# Shaping an antibody interface on a Bacillaceae replication protein

A histidine near the end of a helix marked the centre of the site on this target, a replication protein from Bacillaceae, possibly represented by a single domain. Around it lay arginines, aspartates and a neighbouring helix bearing adjacent glutamates. The binder was an antibody Fv. All structures and changes in binding described here were computed, and none was checked by experiment.

Target sequence: MAKYRMIQTNFWTNPIVSEEMTPEDKYFFLYLLTNPHTTQIGIYRITKKQMAFDTGYSIETIHSLMDRMDRHHDVIRYNPDTRELAIKNWGKYNLHKGGKPINDCIISELQEVQDTSLIPYI

Starting antibody: VH: EVQLVQSGAEVKKPGESLKISCKGSGYTFTRYGISWVRQMPGKGLEWMGFIRPSSGRTNYAPSFQGQVTISADKSISTAYLQWSSLKASDTAMYYCARHARLGHSYVLASWGQGTLVTVSS VL: DIQMTQSPSSLSASVGDRVTITCRASQSISSHLAWYQQKPGKAPKLLIYAASSLQSGVPSRFSGSGSGTDFTLTISSLQPEDFATYYCQQNLMSTLTFGQGTKVEIK

Structure prediction before any mutation:
């Protein structure tokens, strides 16, 4: 579980976020970028039930939010079989601080990815 | 002013290919998605699918998946709808429309003038 | 996919009449509903977004209401330019769907 996750302030100036996303979409996208299940690589395992619990939305609302993030906004990919979520262009939202511990974490996390087709999107 | 200008009417035979166009102007073309909407003679509106021009990502209505191809050329601010093999049942008016966010909603805010496609023997 | 059912499929009305058109979604769409007007030979025009918000330039005689599965478009006093076909559309999901349309004709 991540203790904290830093987000670049240019999140708010990204045209997709600022002009395309509704307030509900912005909240949910921030949730996906910052929840405790997030990883250094931007691919992590999470269920839609966990998303509903964390955000306070119904499971039906989570289905619609996930569909919009994936198919309309094109900012995520989700594998429902492996329960793996990938944030497209993850580095755009989260700066990696260099150094060996972070690089070792990245290598370890990449080795644990089940759906390797998600890796090109981060 | 946002404008979507579509290519002209088409008269085709079954089995022929076709690619119709929708050129956007008056806005940043890559920032907003484009939908295609079919209206068969005397019938209602049917959403066919969507493209995000910045990435080329498409999303199709289930009944149109595999039946048409939506594409875009962002260098000339143009979206396309194409068939590899037309059927008589493809006879319809085809609209392109630009997506917009208004408040807490997504809408088809700006529409092209339509392209009439007639497919007959 | 979410099915949208409009009622009635057509109606006849006189100038000055109050006109009510309904739209039902096959599942809850909250307030993610738009209304469009289409005149013969013309592209559709957005009237209402977010179930009840008027698009810029749309006369105040048009109003929308509803949430969840049941929605209403009302024209408080029908004008000659309002004879057209009206479509609802859900925009909750990325696969947008239209209602089948309601034709408003001169009585």
């Amino acid at each position: 579980m991540a203790k904290y996750r830093m987000i670049q302030t240019n999140f708010w100036t990204n045209p997709i976020v600022s002009e395309e996303m509704t307030p509900e979409d912005k909240y949910f996208f921030l949730y996906l970028l910052t929840n405790p299940h997030t990883t250094q690589i931007g691919i992590y395992r999470i269920t839609k039930k966990q998303m509903a619990f964390d955000t306070g939305y119904s499971i039906e609302t989570i289905h619609s939010l996930m569909d919009r993030m994936d198919r309309h906004h094109d900012v995520i990919r989700y594998n429902p079989d492996t329960r793996e979520l990938a944030i497209k262009n993850w580095g755009k939202y989260n700066l990696h601080k260099g150094g060996k511990p972070i690089n070792d974490c990245i290598i370890s996390e990449l080795q644990e990815v089940q759906d390797t087709s998600l890796i090109p999107y981060i | 002013e946002v404008q979507l200008v579509q290519s002209g009417a088409e008269v085709k035979k079954p089995g022929e290919s076709l690619k119709i166009s929708c050129k956007g102007s008056g806005y940043t073309f890559t920032r907003y998605g484009i939908s295609w909407v079919r209206q068969m003679p005397g019938k209602g509106l049917e959403w066919m699918g969507f493209i995000r021009p910045s990435s080329g990502r498409t999303n199709y209505a289930p009944s149109f998946q595999g039946q048409v191809t939506i594409s875009a050329d962002k260098s000339i601010s143009t979206a396309y709808l194409q068939w590899s093999s037309l059927k008589a049942s493809d006879t319809a008016m085809y609209y392109c429309a630009r997506h917009a966010r208004l408040g807490h909603s997504y809408v088809l805010a700006s529409w092209g003038q339509g392209t009439l496609v007639t497919v007959s023997s | 996919d979410i099915q949208m059912t409009q009622s009635p499929s057509s109606l006849s009305a006189s100038v000055g009449d109050r006109v009510t058109i309904t739209c039902r979604a096959s599942q809850s769409i909250s307030s993610h509903l738009a209304w469009y007007q289409q005149k013969p030979g013309k592209a559709p025009k957005l009237l209402i977004y977010a179930a009840s918000s008027l698009q810029s330039g749309v006369p105040s005689r048009f109003s929308g209401s509803g949430s969840g599965t049941d929605f209403t478009l009302t024209i408080s006093s029908l004008q000659p330019e309002d004879f057209a076909t009206y479509y609802c559309q859900q925009n909750l999901m990325s696969t947008l769907t239209f209602g089948q349309g309601t034709k408003v004709e001169i009585k």

Heavy- and light-chain residues carry the prefixes H: and L:, target residues carry none, and numbering is sequential along each chain. Each round was compared with the working design, the best found up to that point.

## The edge from P15 to E24

Round 1 introduced H:Y32R in CDR-H1, where the tyrosine had hydrogen-bonded to E19 and rested against E20. The mutation was predicted to boost binding and entered the working design. The arginine formed a salt bridge with E19, and its positive charge probably suited this acidic patch better than a neutral ring.

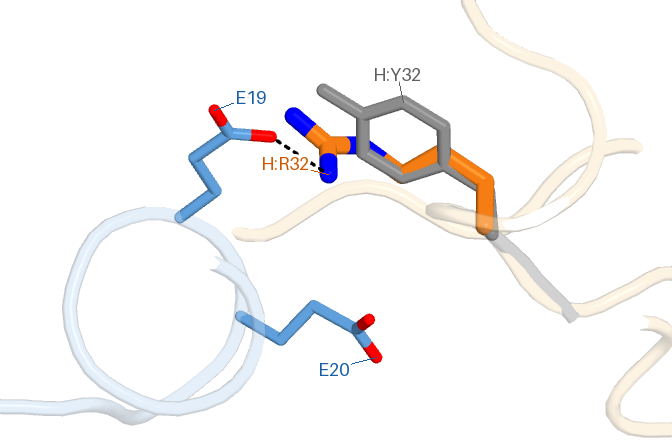
H:Y32R beside E19 and E20, with the old side chain in gray, the new one in orange and target residues in blue. Throughout, dashed lines are the polar contacts of just the one model drawn; a bond that most other predictions lack is treated as absent in the text.

In round 2, H:H104N replaced a CDR-H3 histidine that only grazed T22 and P23. Predicted binding was essentially unchanged, and the mutation was set aside. The asparagine hydrogen-bonded to T22 and touched E24, but such peripheral contacts may gain little over contacts with water.

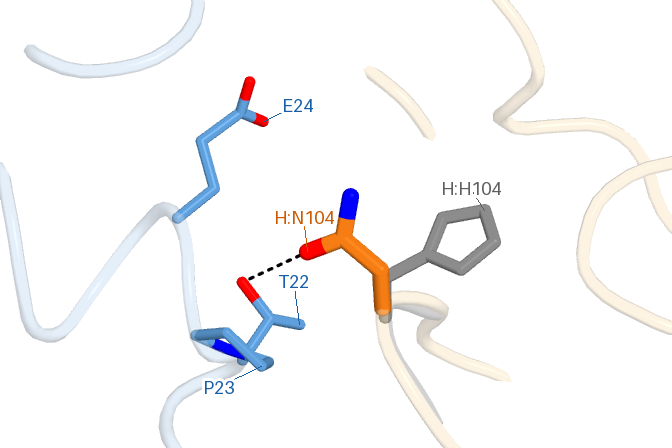
H:H104N with T22, P23 and E24.

Round 3 combined H:R31K/H:F50Q. The arginine had lain against P15 and paired with E19, while the CDR-H2 phenylalanine had touched the central histidine, H72. The pair was predicted to diminish binding and was dropped. Lysine kept the salt bridge but left P15, and glutamine scarcely reached R71 and H72. Poorer packing at either position could have been responsible.

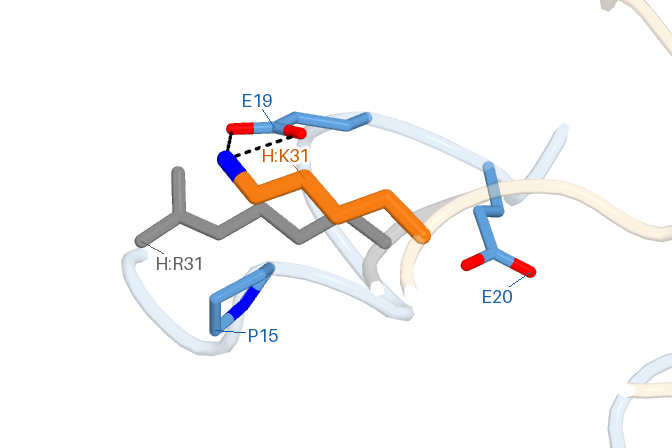
H:R31K with P15, E19 and E20.

## The flanks of the site

Round 4 tested H:R32H/L:S94K. The arginine had paired with E19; the CDR-L3 serine had hydrogen-bonded to D67 through both backbone and side chain, and touched R71. Together the mutations were predicted to diminish binding sharply, and neither was kept. No reliable bound arrangement emerged, so lost charge near E19 and crowding near D67 remained only possible explanations.

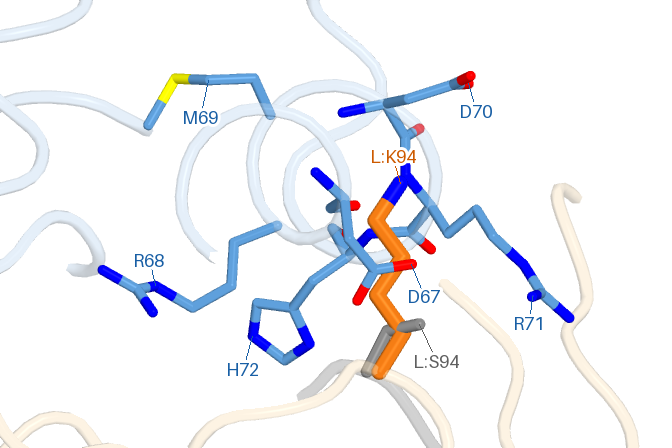
L:S94K laid onto the earlier design's pose, with the target stretch from D67 to H72.

Round 5 made L:H32D in CDR-L1, where histidine had brushed E24. A large predicted loss of binding ruled it out. The aspartate found no stable partner, and elsewhere H:R101 lost contact with S18 and E20. A negative charge near E24 may have unsettled the wider interface.

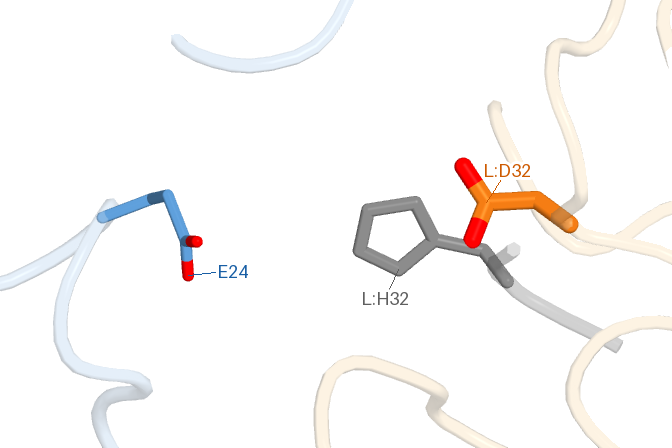
L:H32D near E24.

Round 6 turned to H:R57Q in CDR-H2. This arginine had formed salt bridges with D70 and D74 and hydrogen-bonded to the D70 backbone, despite lying near the like charge of R77. The mutation was predicted to diminish binding greatly and was rejected. The complex could not be modelled with confidence, plausibly because a shorter, neutral glutamine could not link the aspartates.

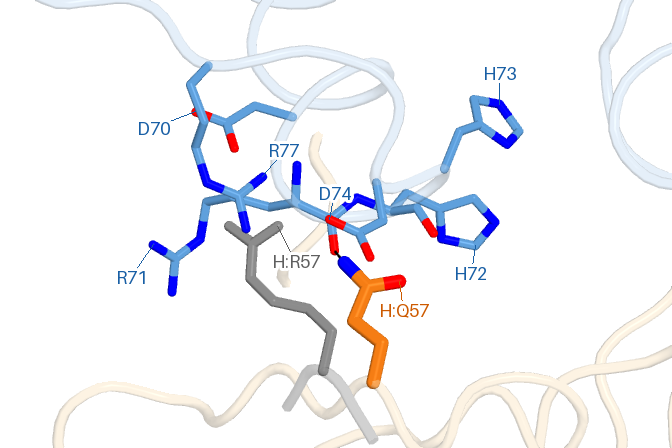
H:R57Q with the stretch from D70 to D74, and R77.

## H72 and its surroundings

Round 7 paired H:G33L/H:H104N, altering a CDR-H1 glycine with no lasting target contact and the histidine that skirted T22 and P23. This combination was predicted to boost binding, and both mutations joined the working design. Leucine packed against H72, which H:F50 and H:H99 no longer touched, and H:Y106 gained hydrogen bonds to the backbone of E20 and T22. Since H:H104N alone had been neutral, the gain probably came from leucine filling space beside H72.

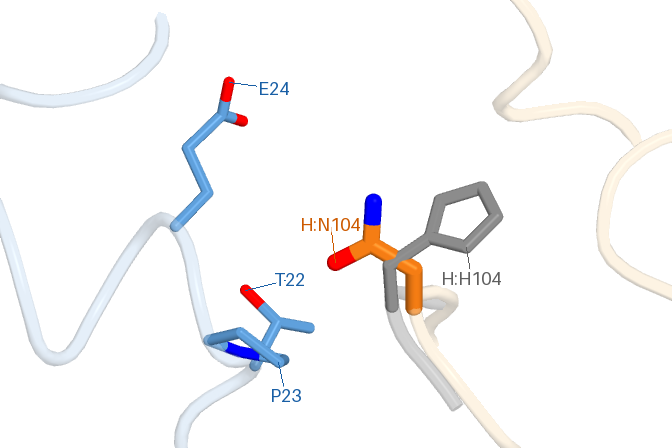
H:H104N with T22, P23 and E24.

By round 8, which tried H:F50K/H:S55H, the phenylalanine rested on R71 and the serine barely reached D74. The prediction showed no appreciable change in binding, so the working design stood. Lysine hydrogen-bonded to H72, perhaps compensating for the missing ring, while the new histidine stayed marginal.

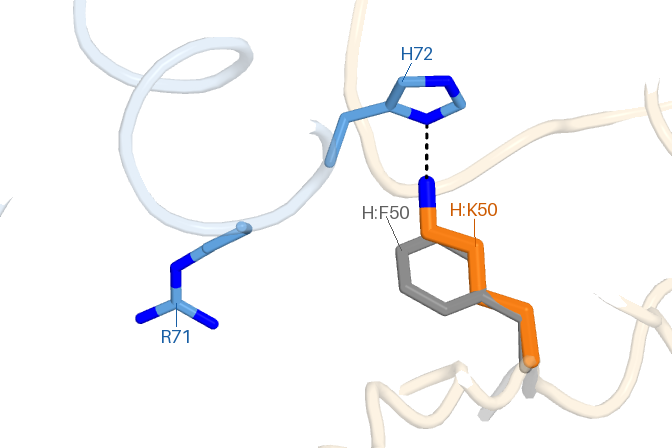
H:F50K with R71 and H72.

Round 9 brought together H:R101K/L:S94K. The CDR-H3 arginine had lain along E20, M21 and T22, hydrogen-bonding to the backbone of E19 and M21; the serine had held D67. Binding was predicted to diminish steeply, and the pair was discarded. H:K101 reproduced the arginine's contacts, whereas L:K94 lost the hydrogen bonds to D67 and put a positive charge near R71. The hydrogen bond from L:L92 to R68 also disappeared. Suspicion therefore fell on L:S94K, although it was never tested alone.

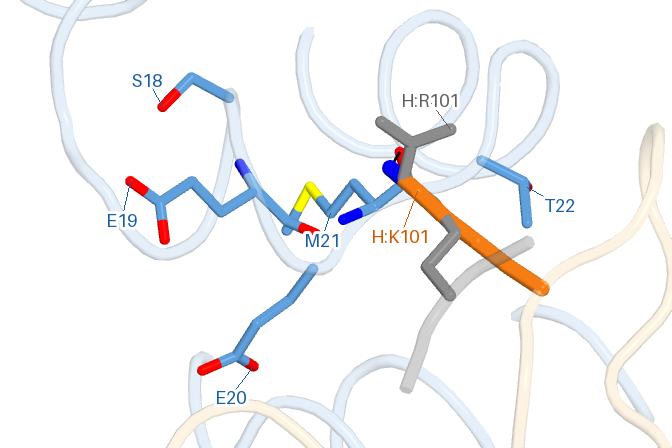
H:R101K with the stretch from S18 to T22.

Round 10 examined H:R52K/H:Y106Q. The CDR-H2 arginine had paired with E20, hydrogen-bonded to the H72 backbone and touched H73. The CDR-H3 tyrosine had packed among T22, R68, H72 and H73, with hydrogen bonds including those to D25 and H73. Predicted binding stayed about level, and neither mutation was adopted. Lysine preserved the arginine's interactions, while glutamine hydrogen-bonded to H72 and the E20 backbone. These may have sufficed, though the contacts did not fully explain why losing the ring cost so little.

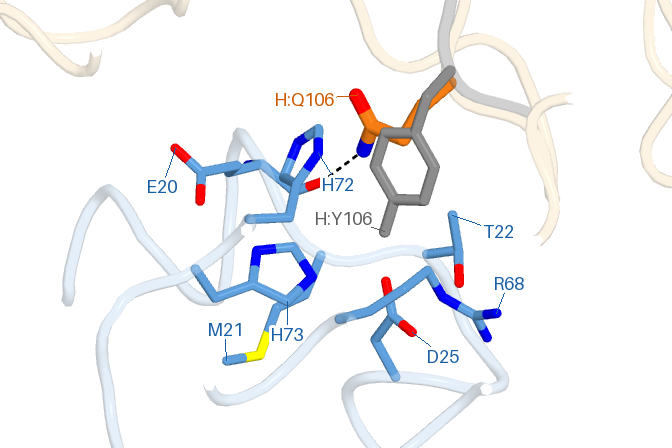
H:Y106Q with E20, T22, D25, R68, H72 and H73.

Round 11 applied H:F50I/H:R52H to the phenylalanine against R71 and the arginine spanning E20 and H72. The result was a large predicted drop in binding, and the variant was abandoned. Isoleucine made no consistent contact. Histidine hydrogen-bonded to the backbone of R71 and H72 but gave up the E20 salt bridge. Given the tolerance of lysine, position H:52 seemed to need reach and charge, though H:F50I may have contributed.

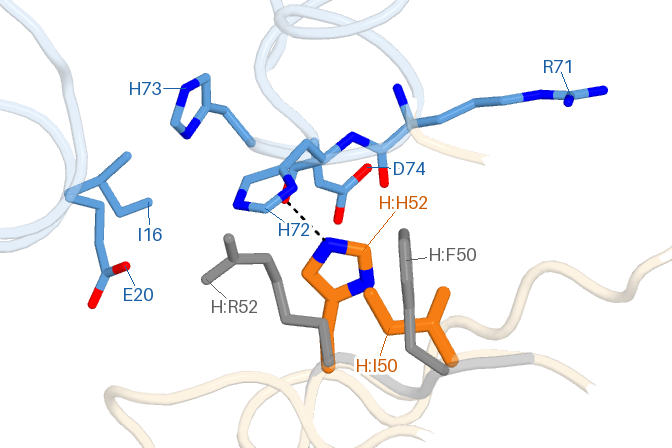
H:F50I/H:R52H with E20 and the stretch from R71 to D74.

## The perimeter and the light-chain face

Round 12 changed serines that just reached D74 and T22, through H:S55P/H:S105H respectively. The pair was predicted neither to boost nor to diminish binding noticeably and was not retained. Both replacements stayed at the fringe, where side-chain identity apparently mattered little. H:R32 also exchanged its salt bridge with E19 for a hydrogen bond to that residue's backbone.

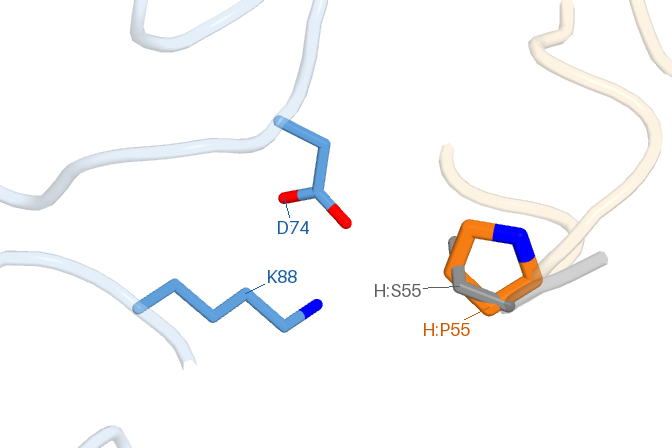
H:S55P with D74 and K88.

In round 13, H:N104M/L:S94D replaced the asparagine skimming T22 to E24 and the serine bonded to D67. The variant was predicted to diminish binding markedly and went no further. Methionine settled against P23 and E24. Aspartate contacted R68 and H72 but lost the hydrogen bonds to D67, now a neighbour of like charge. Although the mutations were not separated, the result suggested that L:94 suited a small, neutral side chain better than either charge.

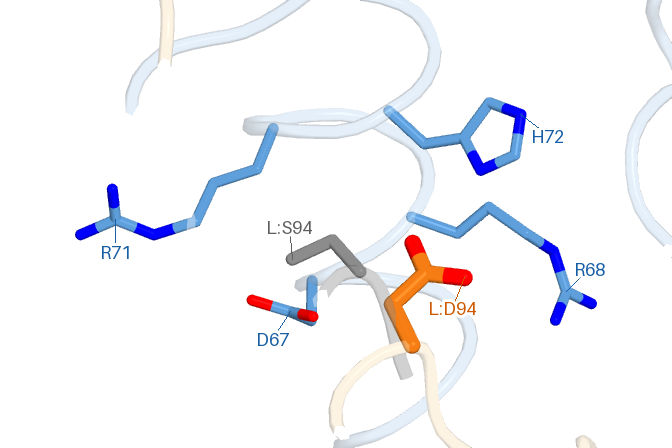
L:S94D with D67, R68, R71 and H72.

Round 14 tested H:R31W alone, replacing the arginine that touched P15 and paired with E19. Tryptophan was predicted to diminish binding, so arginine stayed. The ring covered both residues but could form no salt bridge. Read alongside the lysine variant, this suggested that arginine was useful for supplying charge and packing together.

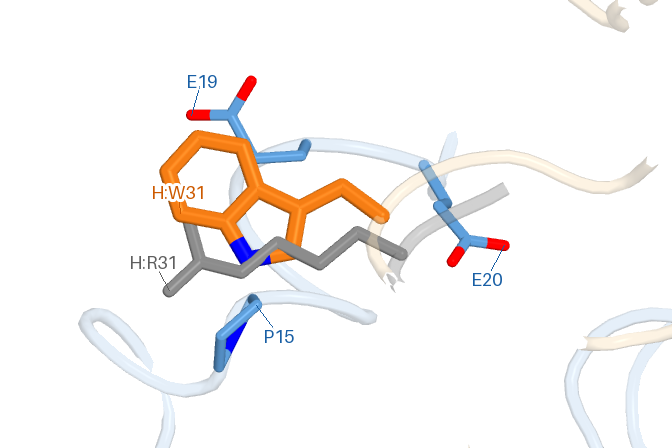
H:R31W with P15, E19 and E20.

Round 15 combined H:V107G/L:H32F. The CDR-H3 valine had no persistent target contact, and the histidine lay just within reach of E24. A boost in binding was predicted, and both passed into the working design. Phenylalanine packed against R68, as aromatic rings often do with arginine, and L:S94 regained contact with R71. Glycine touched no target residue but may have let its loop resettle, since H:Y106 shed some contacts. The credit could not be divided.

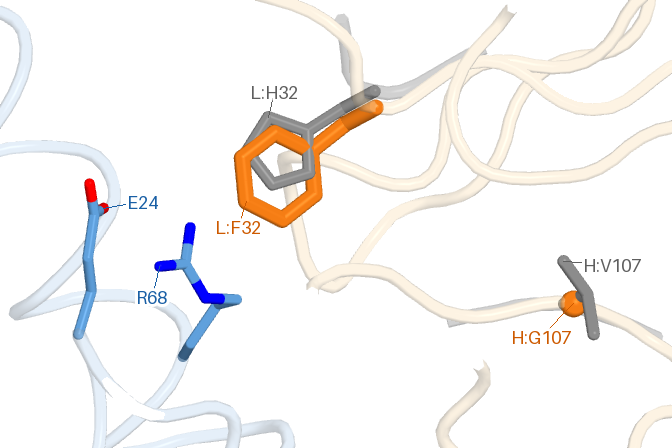
H:V107G/L:H32F with E24 and R68.

## The junction of E20 and H72

Round 16 substituted aromatic rings, H:L33F/H:R52Y, for the leucine against H72 and the arginine linking E20 to H72. These were predicted to diminish binding severely and were rejected. No trustworthy model of the complex was obtained. The rings may have crowded H72, and tyrosine could not have supplied the charge facing E20.

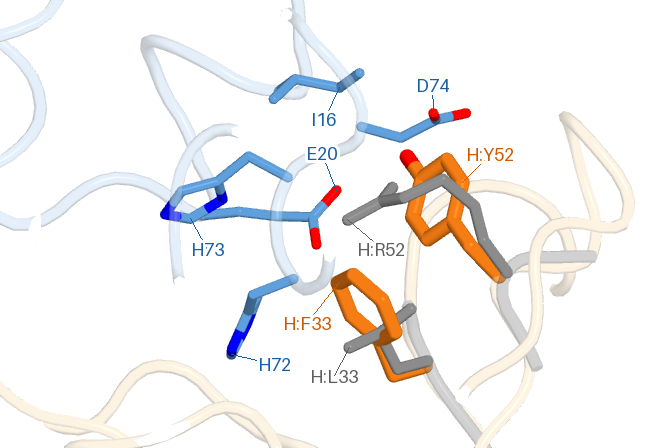
H:L33F/H:R52Y laid onto the earlier design's pose, with E20, H72, H73 and D74.

Round 17 made H:R101E/H:Y106R, changing the arginine running from S18 to T22 and the tyrosine that packed on T22, R68 and H72 and bonded to D25 and H73. Predicted binding fell heavily, leaving the working design as it was. Glutamate hardly touched E19, and the new arginine had no stable contact. Repulsion was plausible at both positions, from E19 and E20 at the first and from R68 at the second.

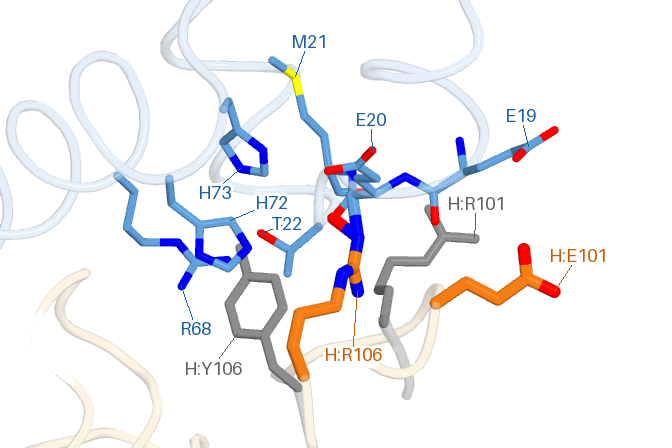
H:R101E/H:Y106R with E19, E20, T22, R68, H72 and H73.

## What the target wants from a binder

The best design came from round 15 and carried H:Y32R/H:G33L/H:H104N/H:V107G/L:H32F. It was predicted to bind far better than the starting antibody, with a confidently modelled interface.

Final antibody: VH: EVQLVQSGAEVKKPGESLKISCKGSGYTFTRRLISWVRQMPGKGLEWMGFIRPSSGRTNYAPSFQGQVTISADKSISTAYLQWSSLKASDTAMYYCARHARLGNSYGLASWGQGTLVTVSS VL: DIQMTQSPSSLSASVGDRVTITCRASQSISSFLAWYQQKPGKAPKLLIYAASSLQSGVPSRFSGSGSGTDFTLTISSLQPEDFATYYCQQNLMSTLTFGQGTKVEIK

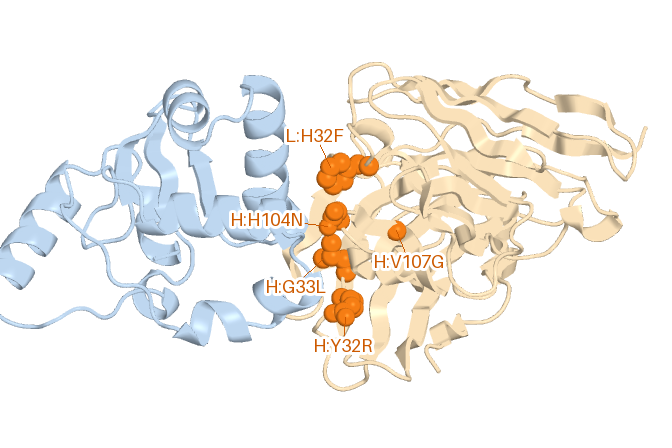
The whole final complex, with the target in pale blue, the binder in pale orange and side chains that differ from the start as orange spheres.

The predictions favoured long, positive side chains facing the target's acidic groups: arginines at H:31 and H:32 for E19, arginine or lysine at H:52 for E20, and arginine at H:57 for D70 and D74. At H:101, both arginine and lysine could hydrogen-bond to the backbone around M21.

Between these charges, the models preferred leucine at H:33 against H72 and a small, neutral serine at L:94 for D67. Phenylalanine at L:32 against R68 was favoured together with glycine at H:107. Tyrosine at H:106 contacted the target broadly, although glutamine was tolerated in one pairing, while H:55, H:104 and H:105 appeared permissive.

The predictions argued against acidic residues at L:32 and against removing the charge at H:31 or H:57. With less certainty, because the mutations came in pairs, they also disfavoured either charge at L:94, glutamate at H:101, arginine at H:106 and rings at H:33 or H:52.